The target is GpW from Burkholderiales.

Target sequence: MAGITLETAQAQLTLYLSAEAKVLSGQSYEIAGRKWTRANLAEIQAGIDLWNNRVKQLTERAAGRGRARTVVVAG

Starting nanobody, numbered sequentially rather than by an antibody scheme: QVQLVESGGGLVQAGGSLRLSCAASGATSSIGAMTWFRQAPGKEREFVAAVRRGFILPTYLPSVKGRFTISRDNAKNTVYLQMSSLKPEDTAVYYCGGSTSPRGLLREDIDYWGQGTQVTVSS

Structure prediction before any mutation:
Amino acid sequence: MAGITLETAQAQLTLYLSAEAKVLSGQSYEIAGRKWTRANLAEIQAGIDLWNNRVKQLTERAAGRGRARTVVVAG
Amino acid sequence: QVQLVESGGGLVQAGGSLRLSCAASGATSSIGAMTWFRQAPGKEREFVAAVRRGFILPTYLPSVKGRFTISRDNAKNTVYLQMSSLKPEDTAVYYCGGSTSPRGLLREDIDYWGQGTQVTVSS
């Protein structure tokens, strides 16, 4: 997580969610004669898990690092 | 066992809005994902939107993104689908689905189904 900002992690999460939406909307969609559904979805969902967890960790770190000063800021 | 009951369907003119509800009861702590599907006559049931335990953002069928909003009230174990800018193509029976896995968004992954609620959009 060093060097990764909350904004970057949120952008990556959004990218993977967009990929998931395309696969779900085209569950019968074929590429090169193969149906791309569950196998592609599992890889996309692993990316969603990774970036969702990174967003949560970065949000917690920001709150923890600013405990004395930033905890009272409205969310 | 989980029971899902949809409500809020009806007849509405094109451009109108409806809010669907899916109330969950029973062993609801076992549900990782709550999903809306729809089935038009002569078509297969298709994914519309989902919310998942522990996830910040929902997932939407591209053709409804920007017009439909899925939301969740955890205290009531209820999921809502706010539909706006409705089109005749949105006419379908809408089903609420629940899966025990937060990854279970395919029709085959759904462990619990509601009975469905009819949405009819007239031109």
């Amino acid at each position: 997580m060093a060097g990764i900002t909350l904004e970057t992690a949120q952008a990556q999460l959004t990218l993977y969610l967009s990929a998931e939406a395309k696969v779900l909307s085209g569950q019968s969609y074929e590429i090169a004669g193969r149906k791309w559904t569950r196998a592609n979805l599992a890889e996309i969902q692993a990316g969603i898990d990774l970036w969702n967890n990174r967003v949560k960790q970065l949000t917690e770190r920001a709150a923890g690092r600013g405990r004395a000063r930033t905890v009272v800021v409205a969310g | 066992q989980v029971q899902l009951v949809e409500s809020g369907g009806g007849l509405v003119q094109a451009g109108g809005s409806l809010r669907l509800s899916c109330a969950a009861s029973g062993a609801t702590s076992s549900i990782g994902a709550m999903t809306w599907f729809r089935q038009a006559p002569g078509k297969e049931r298709e994914f519309v939107a989902a919310v998942r335990r522990g996830f910040i953002l929902p997932t939407y069928l591209p053709s409804v993104k920007g017009r439909f909003t899925i939301s969740r009230d955890n205290a009531k174990n209820t999921v809502y689908l706010q539909m706006s800018s409705l089109k005749p193509e949105d006419t379908a029976v809408y089903y609420c689905g629940g899966s025990t896995s937060p990854r279970g968004l395919l029709r085959e992954d759904i462990d619990y189904w509601g009975q469905g609620t009819q949405v009819t959009v007239s031109s």

All structures and all effects of sequence changes described here are computational predictions, not measurements.

## Phe55→Tyr/Leu105→Trp

Next to the starting design, the Phe55→Tyr/Leu105→Trp variant is predicted to bind the target far worse. Originally, the binder's Phe55 in CDR2 rests against target Ile48 and Asn52, and its Leu105 in CDR3 against target Leu24. The variant cannot be placed reliably on the target, so its contacts offer no explanation. The starting sequence remains the working design.

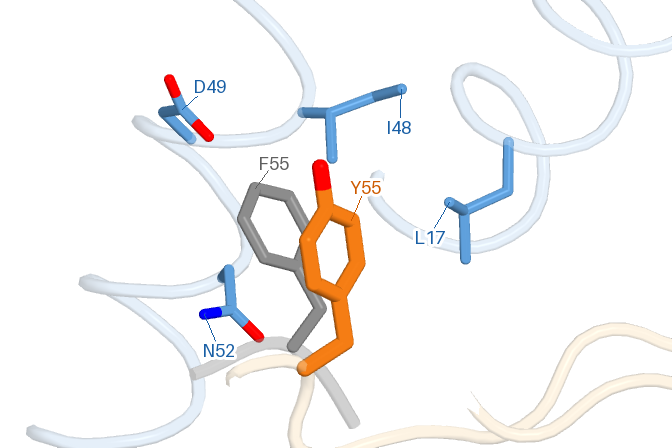
Phe55→Tyr, with the old side chain in gray, the new one in orange, and target Leu17, Ile48, Asp49 and Asn52 in blue. Here and below, any dashes link polar atoms that lie close in one sampled model; the text counts only contacts that most of the models share.

## Thr59→Val/Arg103→His

The Thr59→Val/Arg103→His form of the binder is expected to grip the target more tightly. In CDR2, Val59 gives up threonine's hydrogen bond and packing with target Glu20 but stays against target Ala21, a suitable nonpolar partner. In CDR3, His103 keeps the backbone hydrogen bond and packing with target Gln45, and trades a salt bridge to target Asp49 for a hydrogen bond and close contact. Either swap could account for the gain, and both enter the working design.

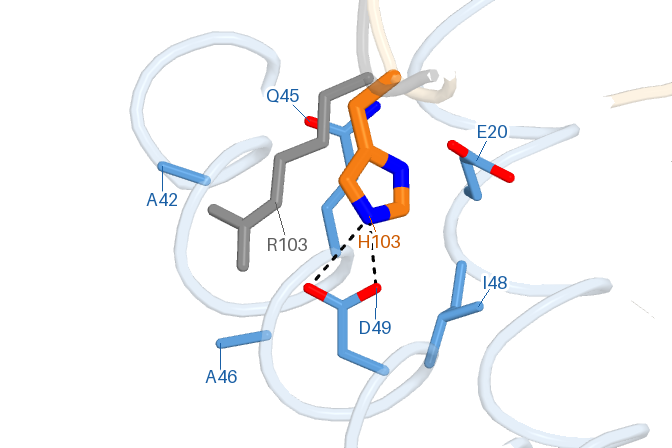
Arg103→His, shown with target residues including Gln45, Ile48 and Asp49.

## Ser29→Phe/Ser101→Arg

With Ser29→Phe/Ser101→Arg, the binder is predicted to outperform the working design. Neither binder position, 29 in CDR1 or 101 in CDR3, makes lasting contact with the target before or after the change. Binder Val59 gains a contact with target Leu17, but the improvement has no direct explanation at the swapped sites. Both swaps are carried forward.

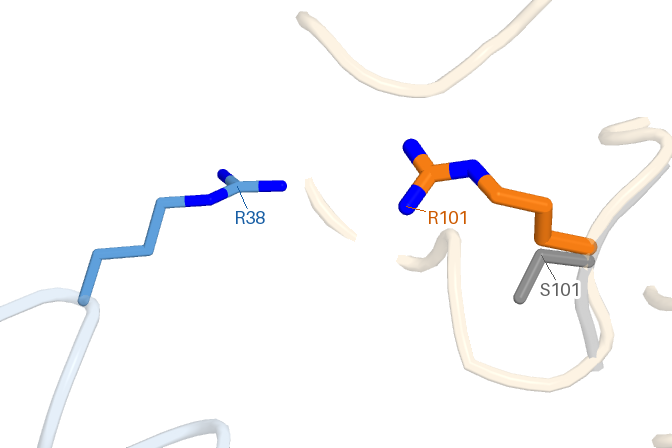
Ser101→Arg, shown with target Arg38.

## Gly54→His/Ile56→Ser

Gly54→His/Ile56→Ser renders the binder less potent in predicted binding and is not kept. In the working design, the backbone of Gly54 hydrogen-bonds to target Asn52 and Lys56, while binder Ile56 adds a backbone bond to target Asn52 and lies against target Val55 and Lys56. In the variant, His54 only grazes target Asn52, Ser56 has no stable contact, and neighboring CDR2 packing rearranges. The pair appears to loosen this loop from the target helix.

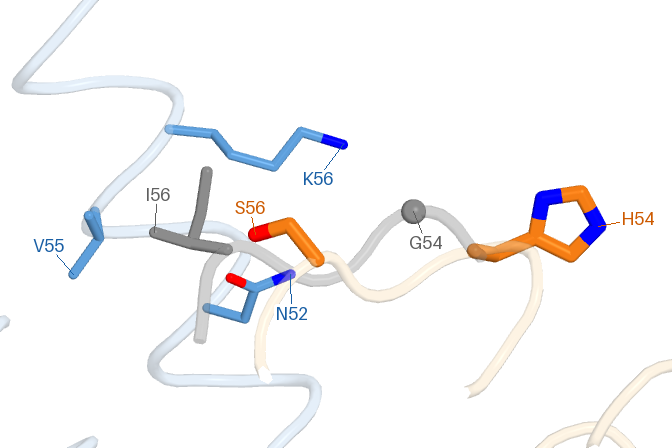
Gly54→His/Ile56→Ser, shown with target Asn52, Val55 and Lys56.

## Ile56→Thr/Leu105→His

With Ile56→Thr/Leu105→His, the modelled association with the target deteriorates, and the working design stands. Binder Thr56 loses the backbone bond to target Asn52 and the packing against target Val55 and Lys56, whereas binder His105 still meets target Leu24. Threonine is branched like isoleucine but polar, which suggests that position 56 needs a hydrophobic side chain. Placing histidine against a leucine may also carry a cost.

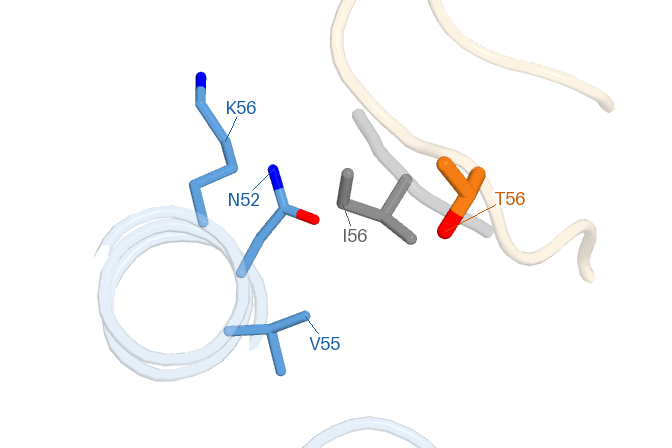
Ile56→Thr, shown with target Asn52, Val55 and Lys56.

## Leu57→Trp/Leu106→Trp

The sequence containing Leu57→Trp/Leu106→Trp is computed to bind more loosely and is set aside. Binder Trp57 keeps leucine's contacts with target Leu13 and Leu17 and reaches target Gln10. Binder Trp106 likewise retains target Leu24, Arg38 and Leu41 and adds target Val23. However, binder Val59 leaves target Leu17, and the salt bridge from binder Asp109 to target Arg38 is lost. The large rings may gain their contacts at their neighbors' expense.

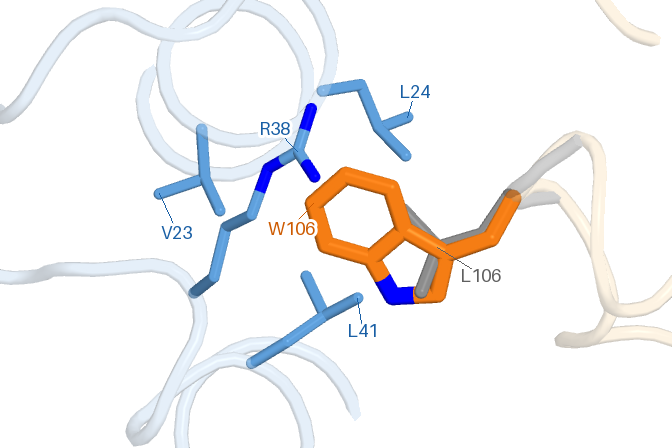
Leu106→Trp, shown with target Val23, Leu24, Arg38 and Leu41.

## Gly54→His

Next to the working design, the Gly54→His variant is predicted to bind far worse, so glycine stays. Binder His54 retains the backbone bond to target Lys56 but loses that to target Asn52. Binder Ile56, although unchanged, also loses its bond to target Asn52 and its packing against target Val55. This single swap suggests that glycine permits a loop shape or close approach that histidine cannot match.

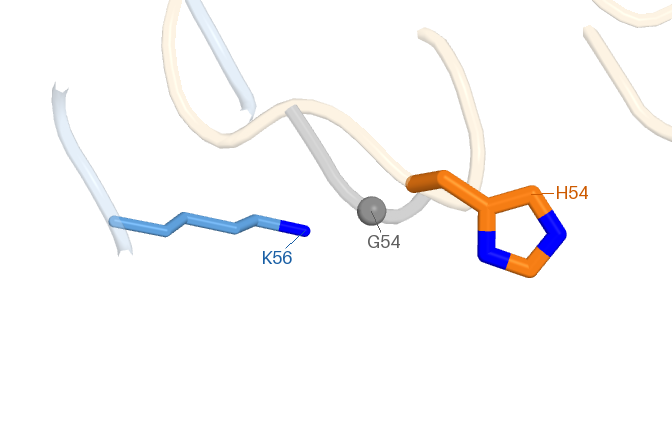
Gly54→His, shown with target Lys56.

## Pro58→Leu

The Pro58→Leu form is expected to grip the target less tightly and is not adopted. Binder Pro58 only brushes target Leu17, and leucine adds merely glancing contacts with target Val71 and Val73. Yet the binder shifts on the target: its Gly54 loses both backbone bonds and its Phe55 leaves target Ile48, while its Leu57 gains target Asn52. Proline's rigid ring may therefore serve mainly to shape CDR2.

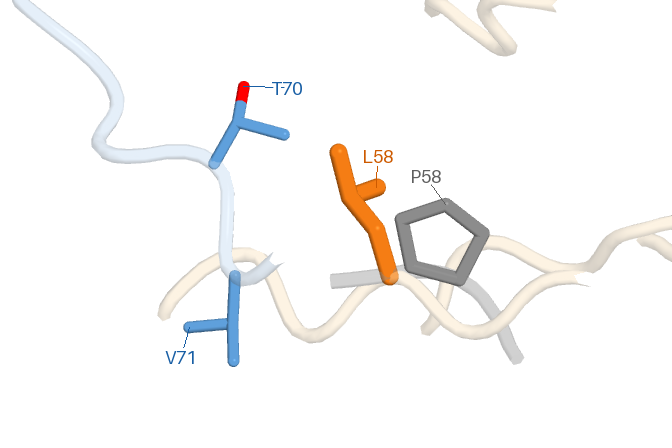
Pro58→Leu, shown with target Thr70 and Val71.

## Arg101→Asp/His103→Leu

With Arg101→Asp/His103→Leu, the binder is predicted to underperform the working design, which is retained. Binder position 101 still has no steady partner. Binder Leu103 preserves the contacts with target Gln45 but loses those with target Asp49, to which its side chain cannot hydrogen-bond. The bridge from binder Asp109 to target Arg38 also disappears. The lost polar contacts are a plausible cause, although the charge reversal at 101 may contribute independently.

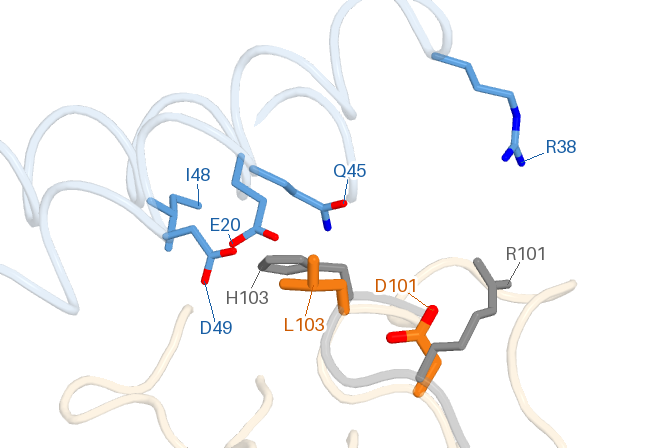
Arg101→Asp/His103→Leu, shown with target Glu20, Arg38, Gln45, Ile48 and Asp49.

## Leu57→Phe/Pro58→Gly

Leu57→Phe/Pro58→Gly lowers the computed binding potency, and neither swap is kept. Binder Phe57 holds on to target Leu13 but not Leu17, and Gly58 loses proline's light touch on that same target leucine. Binder Phe55 and Asp109 also part from target Asp49 and Arg38, respectively. A poorly fitting ring, a more flexible loop, or both could be responsible.

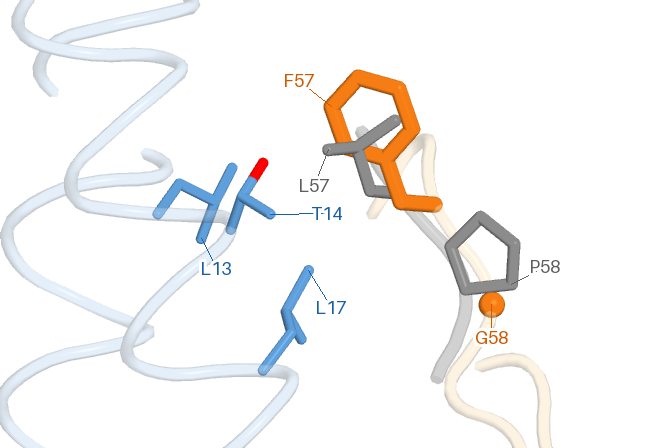
Leu57→Phe/Pro58→Gly, shown with target Leu13, Thr14 and Leu17.

## Arg52→Lys/Phe55→Ile

With Arg52→Lys/Phe55→Ile, the modelled association seems to hold. In CDR2, Lys52 preserves the salt bridge to target Glu20, and Ile55 still lies against target Ile48 and Asn52, though no longer Asp49. Elsewhere, new packing against target Lys22 and Ile48 accompanies the loss of binder Asp109's salt bridge. Conserving charge at one site and hydrophobicity at the other appears adequate, but without a clear gain the working design is unchanged.

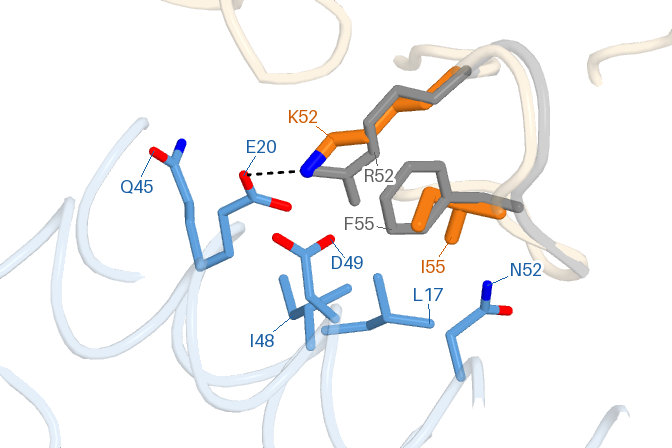
Arg52→Lys/Phe55→Ile, shown with target residues including Glu20, Ile48, Asp49 and Asn52.

## Ile56→Thr/Val59→His

The sequence containing Ile56→Thr/Val59→His is predicted to bind far more loosely and is discarded. Binder His59 keeps valine's contacts and adds packing and a hydrogen bond with target Glu20. Binder Thr56, however, again lacks isoleucine's backbone bond and packing, and only skims target Asn52. Binder Phe55 and Asp109 each lose a contact too. The new hydrogen bond apparently cannot offset these losses, and histidine's bulk may itself be unfavorable.

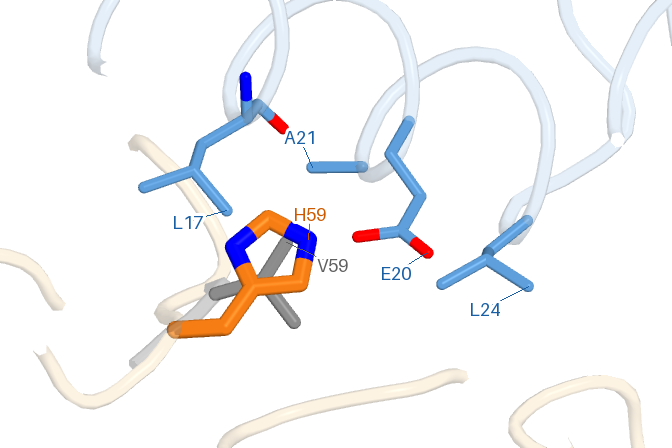
Val59→His, shown with target Leu17, Glu20, Ala21 and Leu24.

## Ile56→Val

Next to the working design, the Ile56→Val variant is predicted to bind better, and it is carried forward. Binder Val56 keeps the backbone bond to target Asn52 and the packing against target Val55 and Lys56. Valine is nearly the shape of threonine, which supports the inference that nonpolar character sustains these contacts. The contacts do not explain its advantage over isoleucine, since the only change is that binder Val59 leaves target Leu17.

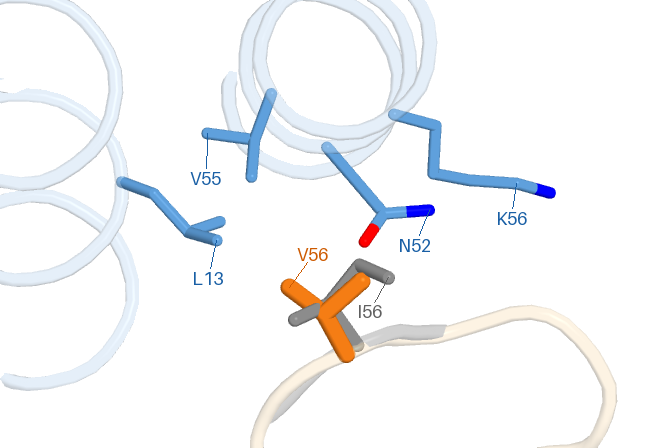
Ile56→Val, shown with target Leu13, Asn52, Val55 and Lys56.

## Leu57→Ala/Leu105→His

The Leu57→Ala/Leu105→His form is expected to grip the target far less tightly and is dropped. Where binder Leu57 covers target Leu13 and Leu17, alanine scarcely reaches the latter. Binder His105 again stays against target Leu24. Lost hydrophobic packing at 57 is a likely cause, but both variants carrying His105 fare poorly, so that swap may share responsibility.

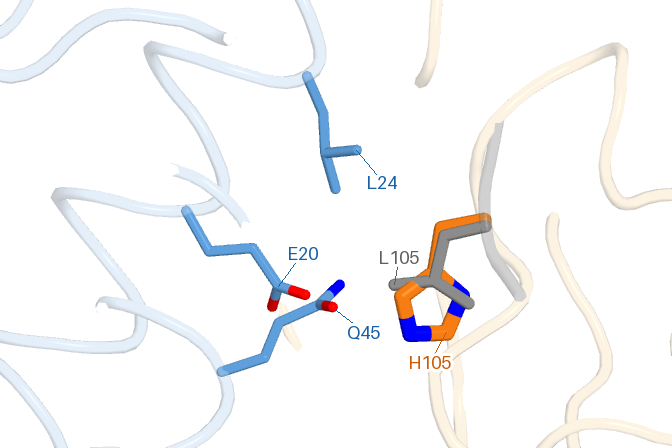
Leu105→His, shown with target Glu20, Leu24 and Gln45.

## His103→Asn

With His103→Asn, the binder is predicted to perform much like the working design, which keeps histidine. Binder Asn103 preserves the contacts with target Gln45 and the hydrogen bond to target Asp49, although some packing against target Asp49 and Leu24 is lost. Taken with the leucine variant, this suggests that hydrogen bonding matters more here than the ring does.

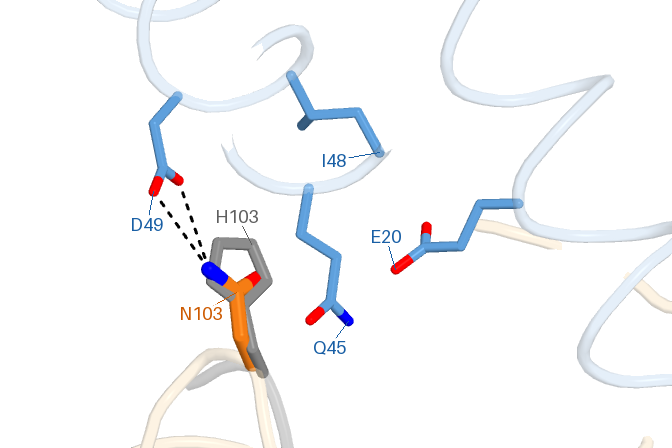
His103→Asn, shown with target Glu20, Gln45, Ile48 and Asp49.

## Pro58→Leu alongside Val56

Pro58→Leu, now made in the working design containing Val56, renders the binder far less potent in predicted binding. Like proline, binder Leu58 only brushes target Leu17, and the sole contact lost is between binder Phe55 and target Asp49. So small a change hardly explains the drop, which again suggests a role in loop shape. Proline is retained.

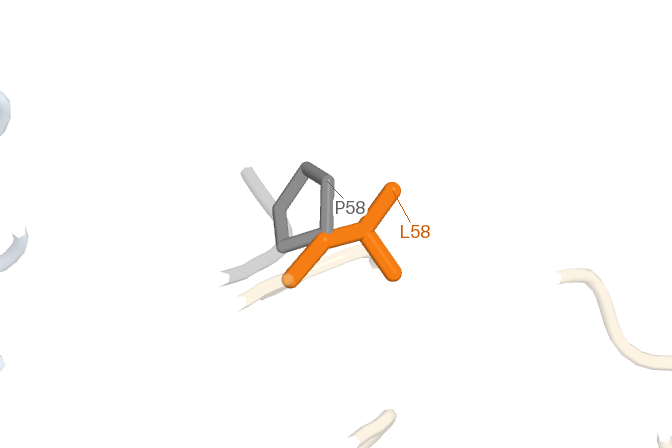
Pro58→Leu, with no target residue near enough to be drawn.

## Phe55→Thr/Leu105→Arg

With Phe55→Thr/Leu105→Arg, the modelled association deteriorates sharply, and the swaps are rejected. They put a polar side chain where the binder meets target Ile48, Asp49 and Asn52, and a charged one where it meets target Leu24. Weakening two hydrophobic contacts is a plausible cause, but no dependable bound structure emerges to confirm it.

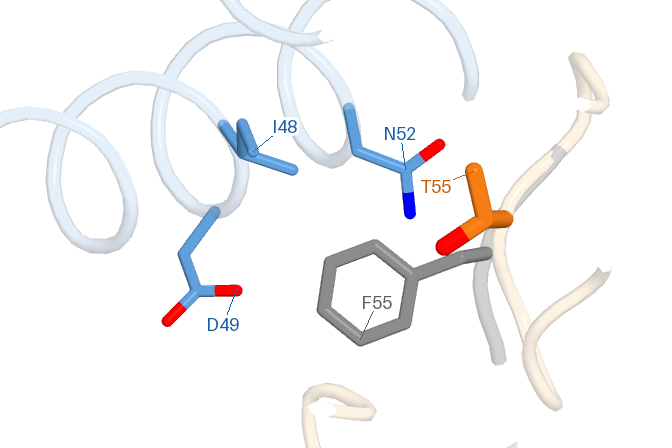
Phe55→Thr, shown with target Ile48, Asp49 and Asn52.

## The resulting design

The best design carries Ser29→Phe/Ile56→Val/Thr59→Val/Ser101→Arg/Arg103→His. It is predicted to bind far better than the starting nanobody, with a confidently modelled interface.

Final sequence: QVQLVESGGGLVQAGGSLRLSCAASGATFSIGAMTWFRQAPGKEREFVAAVRRGFVLPVYLPSVKGRFTISRDNAKNTVYLQMSSLKPEDTAVYYCGGSTRPHGLLREDIDYWGQGTQVTVSS

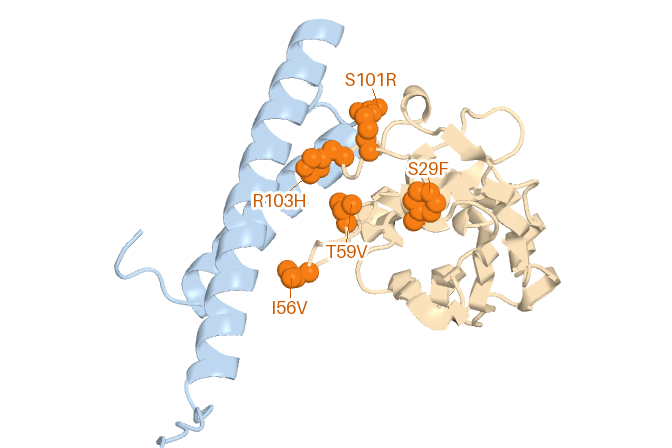
The final complex, with the target in pale blue, the binder in pale orange and side chains that differ from the start as orange spheres.

The predictions favor a binder that meets the GpW helices through CDR2 and CDR3. In CDR2, they favor Gly54 and Pro58, probably for loop shape, and a compact nonpolar residue at 56, valine ahead of isoleucine, which together support the backbone bonds to target Asn52 and Lys56. Binder Leu57 covers target Leu13 and Leu17, and binder Val59 meets target Ala21. A positive residue at binder position 52 pairs with target Glu20, and a hydrophobic one at 55 lies against target Ile48.

In CDR3, they favor histidine or asparagine at 103, facing target Gln45 and Asp49, and leucines at 105 and 106 around target Leu24. In the final model, binder Glu108 forms salt bridges with target Arg34 and Arg38, and framework Phe47, Leu61 and Pro62 add packing. Binder Phe29 and Arg101 help as a pair, without steady target contact.

The predictions most directly disfavor histidine at binder position 54 and leucine at 58. Paired swaps also caution against polar residues at 56 or 105, alanine at 57, and aromatic rings in place of the interface leucines, even where these add contacts.